Designing a minibinder against Immunity protein 26

The surface this binder covers on Immunity protein 26, from Flavobacteriaceae, is mostly loops, bordered by short stretches of strand and helix. It mixes oily and aromatic side chains with charged ones and exposed backbone. The binder is a 76-residue miniprotein. All structures and binding outcomes here are computed, not measured.

Target sequence: MEIGDIIEIEEKGKKAYLQYVKEAKNETLLEKMRVFYEIYDNRPHDVKSVIKDDFFFLDFPYRYGIKEKGVNLVGNIPLPDNFQLPKQFRTENVFGSGWRIVNDGGGSKVVEELNDEQKKLSPYGMWNIPEIFENLKNGWRLENWI

Starting binder: MKKRKKKALVFLRVKREGKTITITITIVDEDGEIITISLEFPSDASKEELKKEVLKVIQEVLKENNWTALNLQFFQ

In silico complex, binder last:
């Protein structure tokens, strides 16, 4: 496993692409991926073409997922020189209204409404492969998750 | 003699559609084994009812698999 690894996920003949961007800091964290929104019927001829400006971050069990069906290592492309990793993430408050803002080192807080900066935060959590495809297929994007 | 407990992480996702609240519980252990359970509630279920039932299911899964969750504080 190397930073920059391009991972192809597959479900029911469709393909999507992730890139490994951050190793797990400790046992309470998973590997971080950036997830690209486009769904493909076939693996692109040039894997570099899956790298797009629009993406979001997601926890993914990469070290375990590489052994599962529908997960393929298809290349390695270096991250941009100025690549920045977020220090906060967000999720909907499960037991009430509002949102939970989660810090990368631990700790969280609940807010009733997201401010403009918090609307840019990627999801806190892991989606399995069917959940990734369902969200992408249905047009989920970070900017419409409010 | 009990086996050593494995460490696990719990993730919750909520979906509120119409008259239904769906809470999906995903638990992954340190070896990458994953259990996913979805619970449905009426949209008028109280916060207390949701928390009680969800935490009950989480605890049952942790006990059945001999797991210790490391991040439950995020859901209190």
């Amino acid at each position: 496993m190397e930073i920059g690894d391009i991972i192809e996920i597959e479900e029911k003949g469709k393909k999507a692409y992730l890139q490994y961007v951050k190793e797990a800091k400790n046992e309470t964290l998973l590997e971080k991926m950036r997830v690209f929104y486009e769904i493909y019927d076939n693996r692109p001829h040039d894997v570099k073409s899956v790298i797009k400006d629009d993406f979001f971050f997601l926890d993914f069990p990469y070290r375990y997922g590489i052994k599962e069906k529908g997960v393929n290592l298809v290349g390695n492309i270096p991250l941009p020189d100025n690549f920045q990793l977020p220090k906060q993430f967000r999720t909907e408050n499960v037991f009430g209204s509002g949102w939970r803002i989660v810090n990368d080192g631990g700790g969280s807080k609940v807010v009733e409404e997201l401010n403009d900066e918090q609307k840019k935060l990627s999801p806190y959590g892991m989606w399995n492969i069917p959940e990734i495809f369902e969200n992408l297929k249905n047009g989920w994007r970070l900017e419409n998750w409010i | 003699m009990k086996k050593r407990k494995k460490k696990a992480l719990v993730f919750l996702r909520v979906k509120r559609e119409g008259k239904t609240i769906t809470i999906t519980i995903t638990i992954v252990d340190e070896d990458g084994e994953i259990i996913t359970i979805s619970l449905e509630f009426p949209s008028d279920a109280s916060k207390e009812e949701l928390k009680k039932e969800v935490l009950k299911v989480i605890q049952e899964v942790l006990k059945e698999n001999n797991w210790t969750a490391l991040n439950l504080q995020f859901f209190q």

Each variant carries mutations in the binder and is compared with the incumbent, the best design up to that point.

Q: Which way does predicted binding move with Leu9 to Ala and Arg13 to Lys?

A: Upward, and this variant becomes the incumbent. Both positions are on the binder's first strand. Lys13 keeps arginine's salt bridge to target Glu131 and adds a hydrogen bond to the backbone of target Met126. Ala9 still meets target Thr28 and now also Leu29. The new bond may help, but the mutations share the credit.

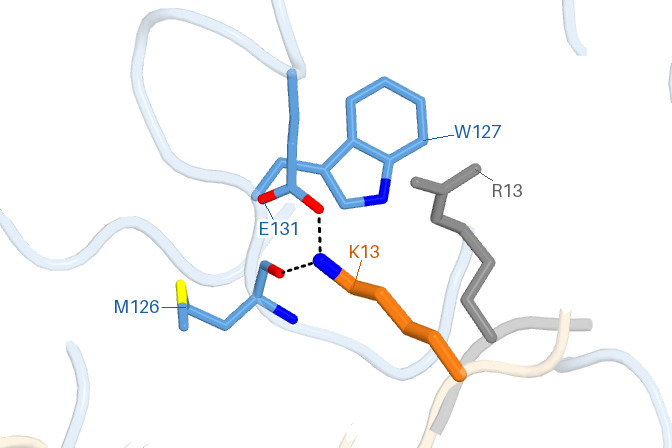
Arg13 to Lys near target Met126, Trp127 and Glu131, with the old side chain gray, the new one orange and target residues blue. Here and below, any dashes link polar atoms that lie close in one sampled model; the text goes by what most predictions agree on, which may be fewer bonds.

Q: How do Val14 to Lys and Asp29 to Trp rate as modifications?

A: Most likely neutral for predicted binding, so the incumbent stays. Lys14, on the first strand, keeps valine's contact with target Val94 and hydrogen-bonds to the backbone there and at Asn93 and Gly96. Trp29 gains a backbone bond to target Tyr64. Binder Arg16 loses its bond to target Val94, however, which may offset these gains.

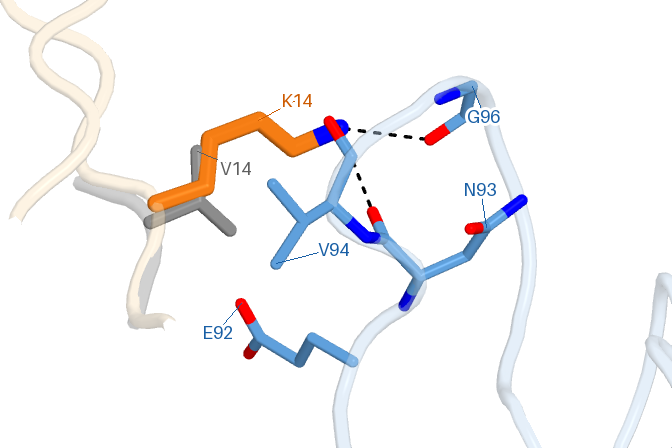
Val14 to Lys beside target Asn93, Val94 and Gly96.

Q: Would swapping in Arg16 to Tyr, Val28 to Thr and Lys47 to Phe improve predicted binding?

A: No, it is a large setback, and the complex cannot be modelled reliably. In the incumbent, Arg16 bonds to the backbone of target Val94, Val28 rests against target Leu30, and Lys47 on the helix lies against target Phe95. Losing that bond or putting a polar threonine beside leucine could hurt, but the cause is unresolved.

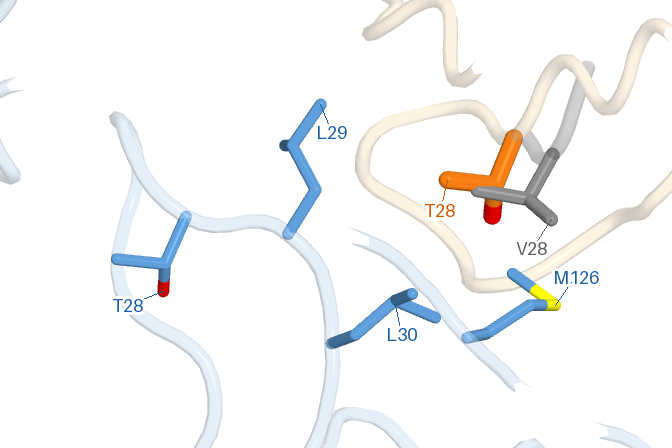
Val28 to Thr near target Leu29, Leu30 and Met126.

Q: Do Leu12 to Met and Glu33 to Met push predicted affinity up or down?

A: Neither, it seems, and the incumbent holds. Flexible Met12 reaches target Phe95 as well as Val94, which leucine already touches. Met33, on the third strand, gives up a salt bridge to target Lys67 and only grazes Tyr64. Gain and loss may cancel.

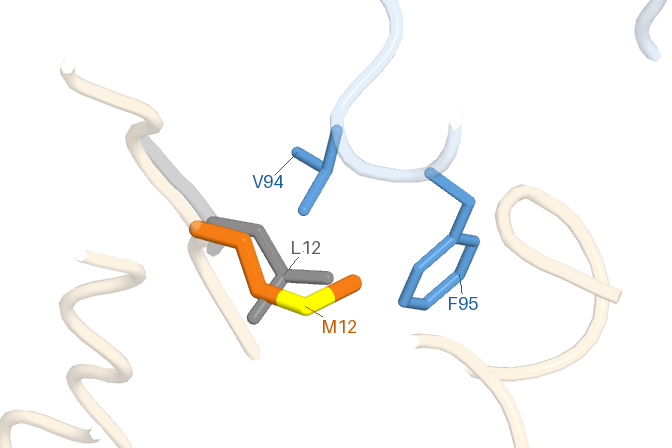
Leu12 to Met beside target Val94 and Phe95.

Q: Should Phe11 to Thr, Leu12 to Trp and Phe74 to Ala be adopted or avoided?

A: Avoided, as predicted binding drops sharply and no dependable binding arrangement emerges. In the incumbent, Phe11 covers target Thr28, Leu30, Gly125 and Met126, while Phe74 in the tail loop covers target Arg100, Val102 and Tyr124. Removing both rings plausibly strips away too much buried surface, though tryptophan's bulk beside target Val94 may contribute.

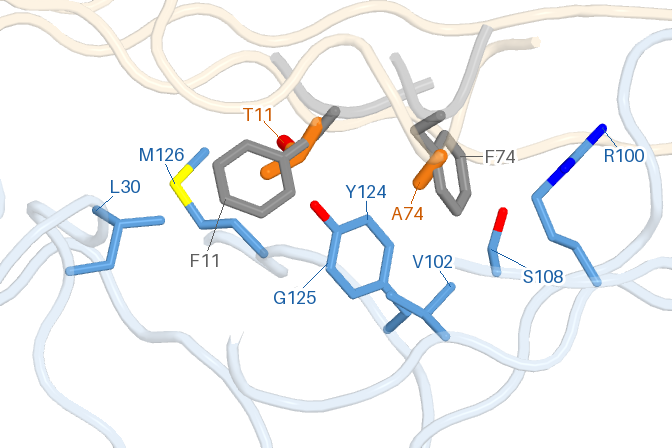
Phe74 to Ala and Phe11 to Thr among target Leu30, Arg100, Val102, Tyr124 and Met126.

Q: In which direction do Leu12 to Trp and Phe74 to Val take modelled binding?

A: Downward. Trp12 touches only target Val94, as leucine does. Val74 keeps the backbone bond to target Arg100 and adds one to Ser108, but no longer nestles against Arg100. The milder decline than in the previous variant suggests that tryptophan alone does not explain that collapse.

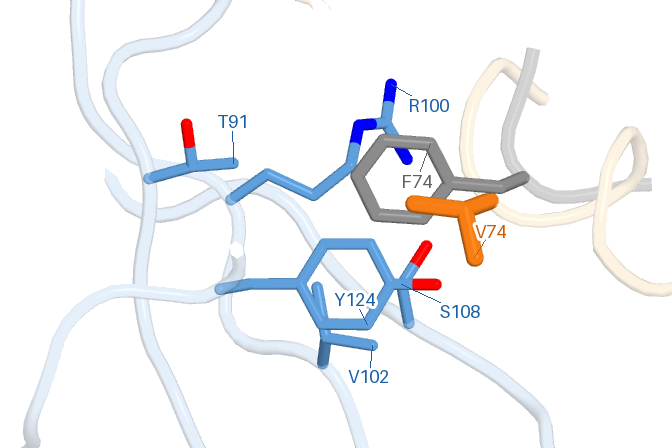
Phe74 to Val near target Arg100, Val102, Ser108 and Tyr124.

Q: What is the verdict on Leu12 to Ile, Lys51 to Leu and Gln73 to Met?

A: Most likely very harmful to predicted binding, with the binder's placement left uncertain. In the incumbent, Leu12 meets target Val94, Lys51 on the helix meets target Phe95, and Gln73 brushes target Gly106 and Gly107. These contacts do not explain so large a loss.

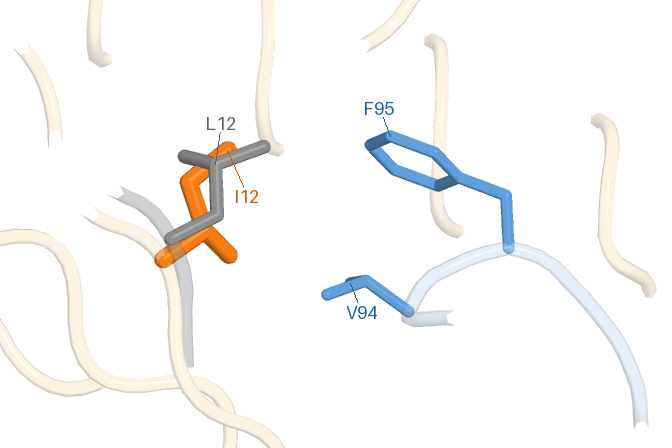
Leu12 to Ile beside target Val94 and Phe95.

Q: Would a variant with Thr26 to Val and Phe74 to Tyr beat the incumbent?

A: Yes, it is a predicted improvement and takes over. Val26, on the second strand, keeps threonine's contact with target Met126, offering that oily side chain a nonpolar partner. Tyr74 retains target Tyr124 and the backbone bond to Arg100, but its ring shifts from Arg100 and Val102 to Val94. Binder Leu12 and Ile23 also pick up target Phe95. Either mutation could be responsible.

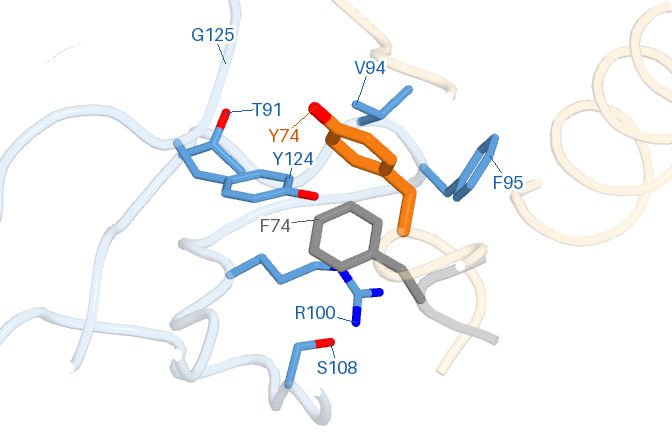
Phe74 to Tyr near target Val94, Phe95, Arg100 and Tyr124.

Q: Is expected affinity higher or lower with Asp31 to Glu and Val54 to Gln?

A: Far lower, and the model finds no trustworthy fit. Asp31, in a loop, only skims target Arg63, and glutamate keeps its charge. Val54 belongs to the helix face against target Phe95, so polar glutamine in that oily spot is the likelier culprit.

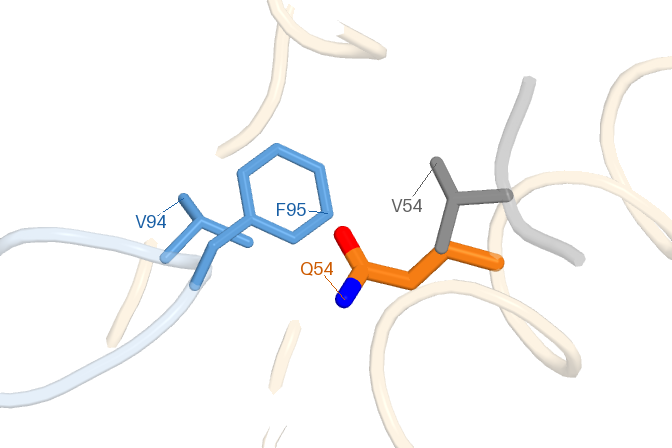
Val54 to Gln beside target Val94 and Phe95.

Q: Are Leu70 to Trp and Phe75 to Pro mutations to take or to avoid?

A: To avoid, since predicted binding falls steeply. Leu70 spans target Asn26, Glu27 and Leu29, whereas Trp70 meets only Glu27. Pro75 all but loses phenylalanine's contact with target Phe95. Nearby, binder Gln73 lets go of target Gly106 and Gly107, perhaps because rigid proline reshapes the tail.

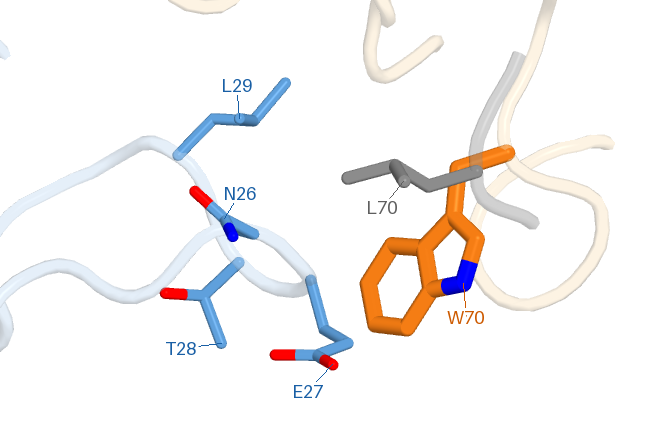
Leu70 to Trp along target Asn26, Glu27, Thr28 and Leu29.

Q: How does predicted binding respond to Glu30 to Leu, Lys47 to Glu and Gln73 to Ile?

A: It rises, giving a new incumbent. Ile73 loses glutamine's contacts with the target glycines but keeps the backbone bonds to Arg100 and Ser108, and its hydrocarbon suits neighbouring target Val102 and Tyr124. Binder Gln76 gains a bond to target Ser108. Binder Leu30 keeps a backbone bond to target Arg63 while leaving Leu29, and Glu47 still touches target Phe95. The gain belongs to the set.

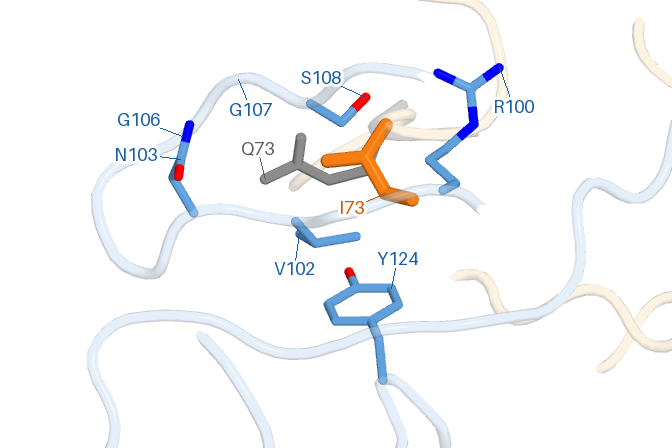
Gln73 to Ile near target Arg100, Val102, Ser108 and Tyr124.

Q: How would you rate Ile73 to Asp with Gln76 to Ala?

A: Most likely harmful to modelled binding. Asp73 keeps the backbone bonds and adds a hydrogen bond to target Gly107, but loses target Tyr124. Ala76 cannot make glutamine's bonds to target Ser108 and also leaves Gly107. Both losses could matter.

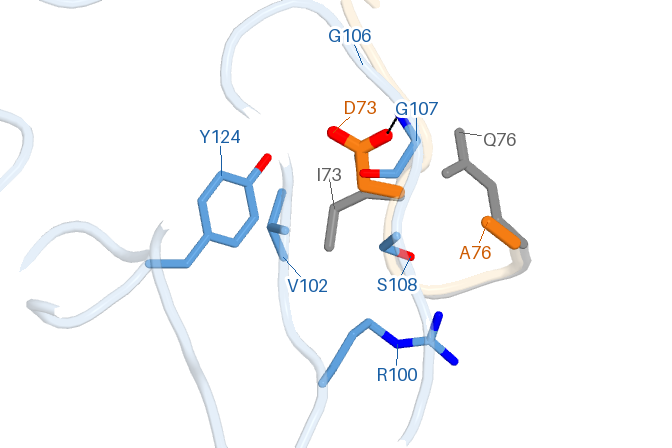
Ile73 to Asp and Gln76 to Ala near target Arg100, Gly107, Ser108 and Tyr124.

Q: Would bringing in Phe11 to Glu and Ile23 to Ala improve on the incumbent?

A: No, it is a major predicted setback, and the binder shifts position. Glu11 bonds to the backbone of target Met126, but loses Tyr124 and sits near target Asp59, where like charges repel. Ala23, on the second strand, loses isoleucine's hold on target Val94 and Phe95, as does binder Leu12. Both hydrophobic patches appear to suffer.

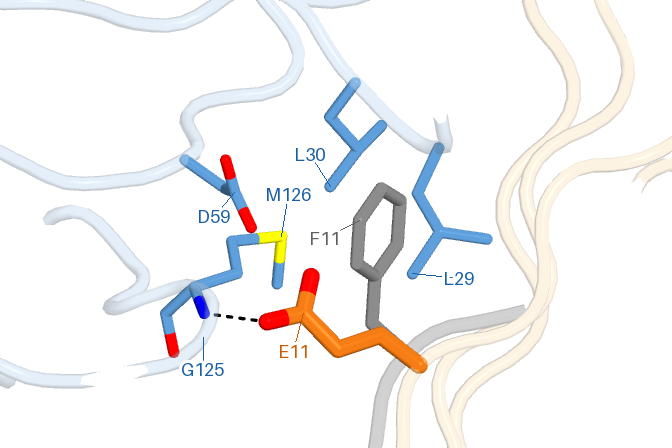
Phe11 to Glu near target Leu30, Asp59 and Met126, with the old binder laid onto the new pose.

Q: Do Lys7 to Glu and Ile23 to Asp raise or lower predicted affinity?

A: They lower it greatly. Lys7 has no lasting target contact, and Glu7 only grazes target Leu29. Asp23 keeps target Val94 but loses Phe95, and a charge in this greasy spot is probably costly. Binder Ile73 also loses its backbone bonds to target Arg100 and Ser108.

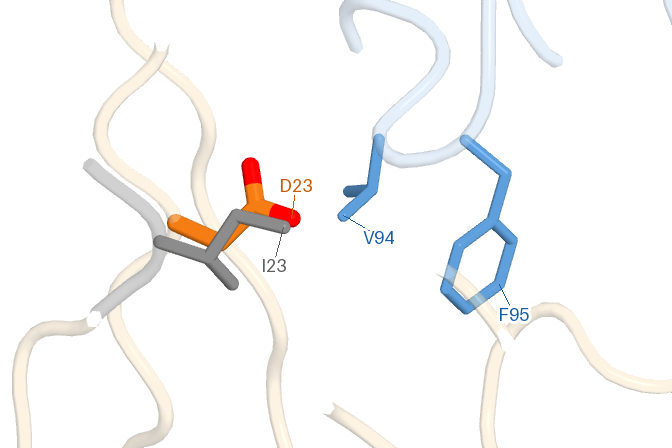
Ile23 to Asp beside target Val94 and Phe95.

Q: Should we keep or avoid Lys13 to Phe with Ile23 to Leu?

A: Avoid it, as predicted binding drops heavily and no credible complex forms. Phenylalanine can make neither lysine's salt bridge to target Glu131 nor its bond to Met126. Leucine stays oily but branches differently from Ile23 beside target Val94 and Phe95, so it cannot be cleared.

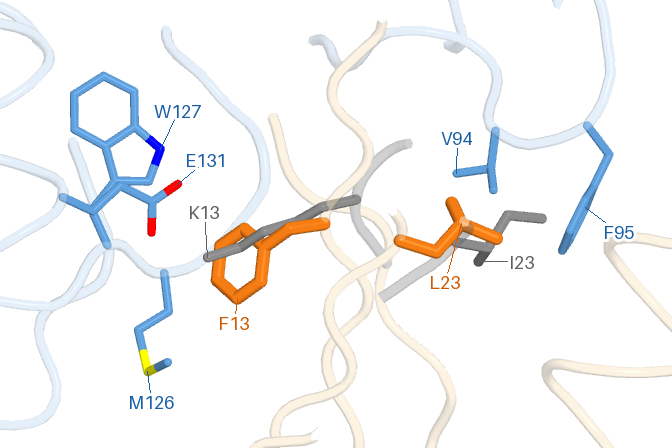
Lys13 to Phe and Ile23 to Leu near target Val94, Phe95, Met126 and Glu131.

Q: Which way do Lys13 to Arg and Ile73 to Asp send computed binding?

A: Downward. Arg13 reproduces lysine's links to target Glu131 and Met126. Asp73 keeps its backbone bonds but trades target Val102 and Tyr124 for Gly107, and binder Gln76 loses a bond to target Ser108. Both Asp73 variants decline, which points to the aspartate without isolating it.

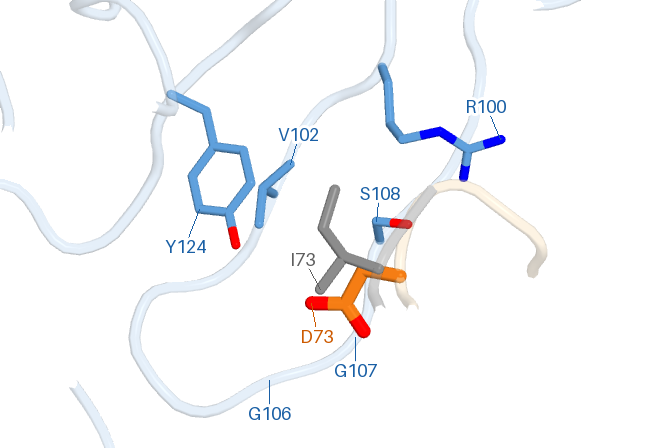
Ile73 to Asp near target Val102, Gly107 and Tyr124.

Q: How do Phe75 to Trp and Gln76 to His rate?

A: Most likely harmful to predicted binding. Trp75 meets target Phe95 as phenylalanine does, finding no new partner. His76 keeps the backbone bond to target Arg100 but loses Gly107 and Ser108, much as alanine does, suggesting glutamine's flexible amide fits better here.

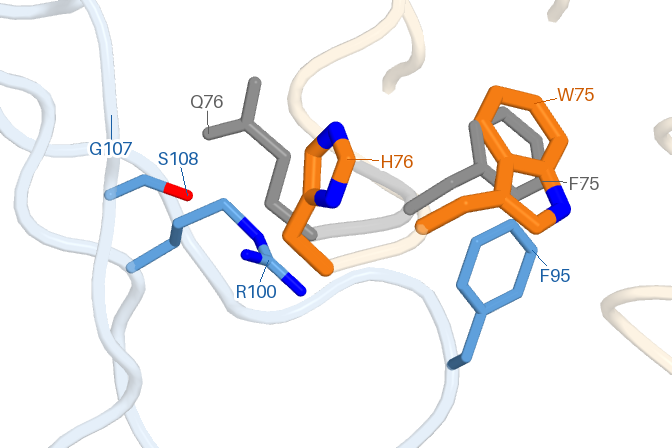
Gln76 to His and Phe75 to Trp near target Phe95, Arg100, Gly107 and Ser108.

Q: Would switching to Glu47 to Lys, Trp67 to Tyr and Asn71 to Lys improve expected binding?

A: No, it is a lateral change, and the incumbent stays. Lys47 touches target Phe95 just as glutamate does, suggesting that the side chain's hydrocarbon stem matters more than its charge. Neither residue at position 67 holds the target, and Lys71 gives up only a faint contact with target Tyr124.

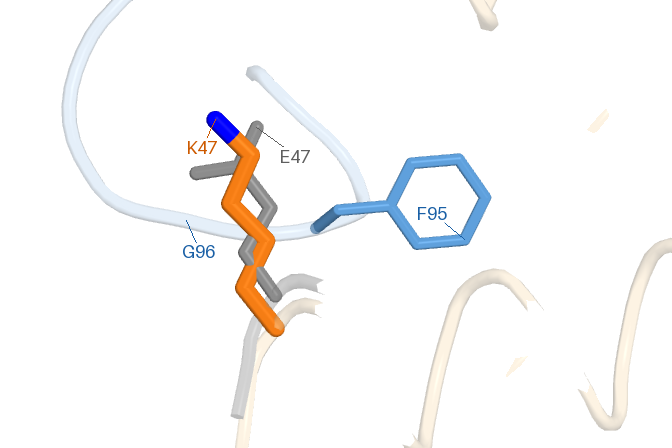
Glu47 to Lys beside target Phe95 and Gly96.

The best design carries Leu9 to Ala, Arg13 to Lys, Thr26 to Val, Glu30 to Leu, Lys47 to Glu, Gln73 to Ile and Phe74 to Tyr. It is predicted to bind far better than the starting binder, with a confidently modelled interface.

Final binder: MKKRKKKAAVFLKVKREGKTITITIVIVDLDGEIITISLEFPSDASEEELKKEVLKVIQEVLKENNWTALNLIYFQ

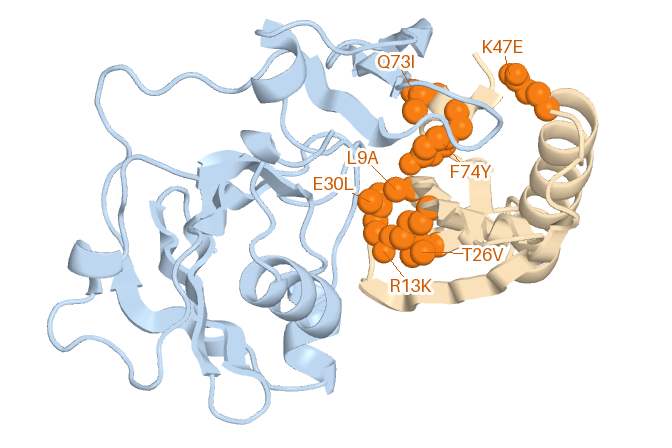
The final complex, with the target pale blue, the binder pale orange and side chains that differ from the start as orange spheres.

The predictions favor a nonpolar cradle for target Val94 and Phe95, built from binder Leu12, Val14, Ile23, Leu50, Val54 and Phe75, with the stems of Glu47 and Lys51 alongside. They favor an aromatic ring at binder position 11 against target Leu30, Tyr124 and Met126, and a positive charge at 13 facing target Glu131. In the tail, whose backbone bonds to target Arg100 and Ser108, they favor hydrophobic Ile73, aromatic Tyr74 and the amide of Gln76.

Because mutations come in groups, the warnings are inferences. The predictions disfavor acids at binder positions 11, 23 and 73, a polar residue at 54, proline at 75, and small side chains in place of the rings at 11 and 74. Extra hydrogen bonds do not appear to compensate for lost hydrophobic contact.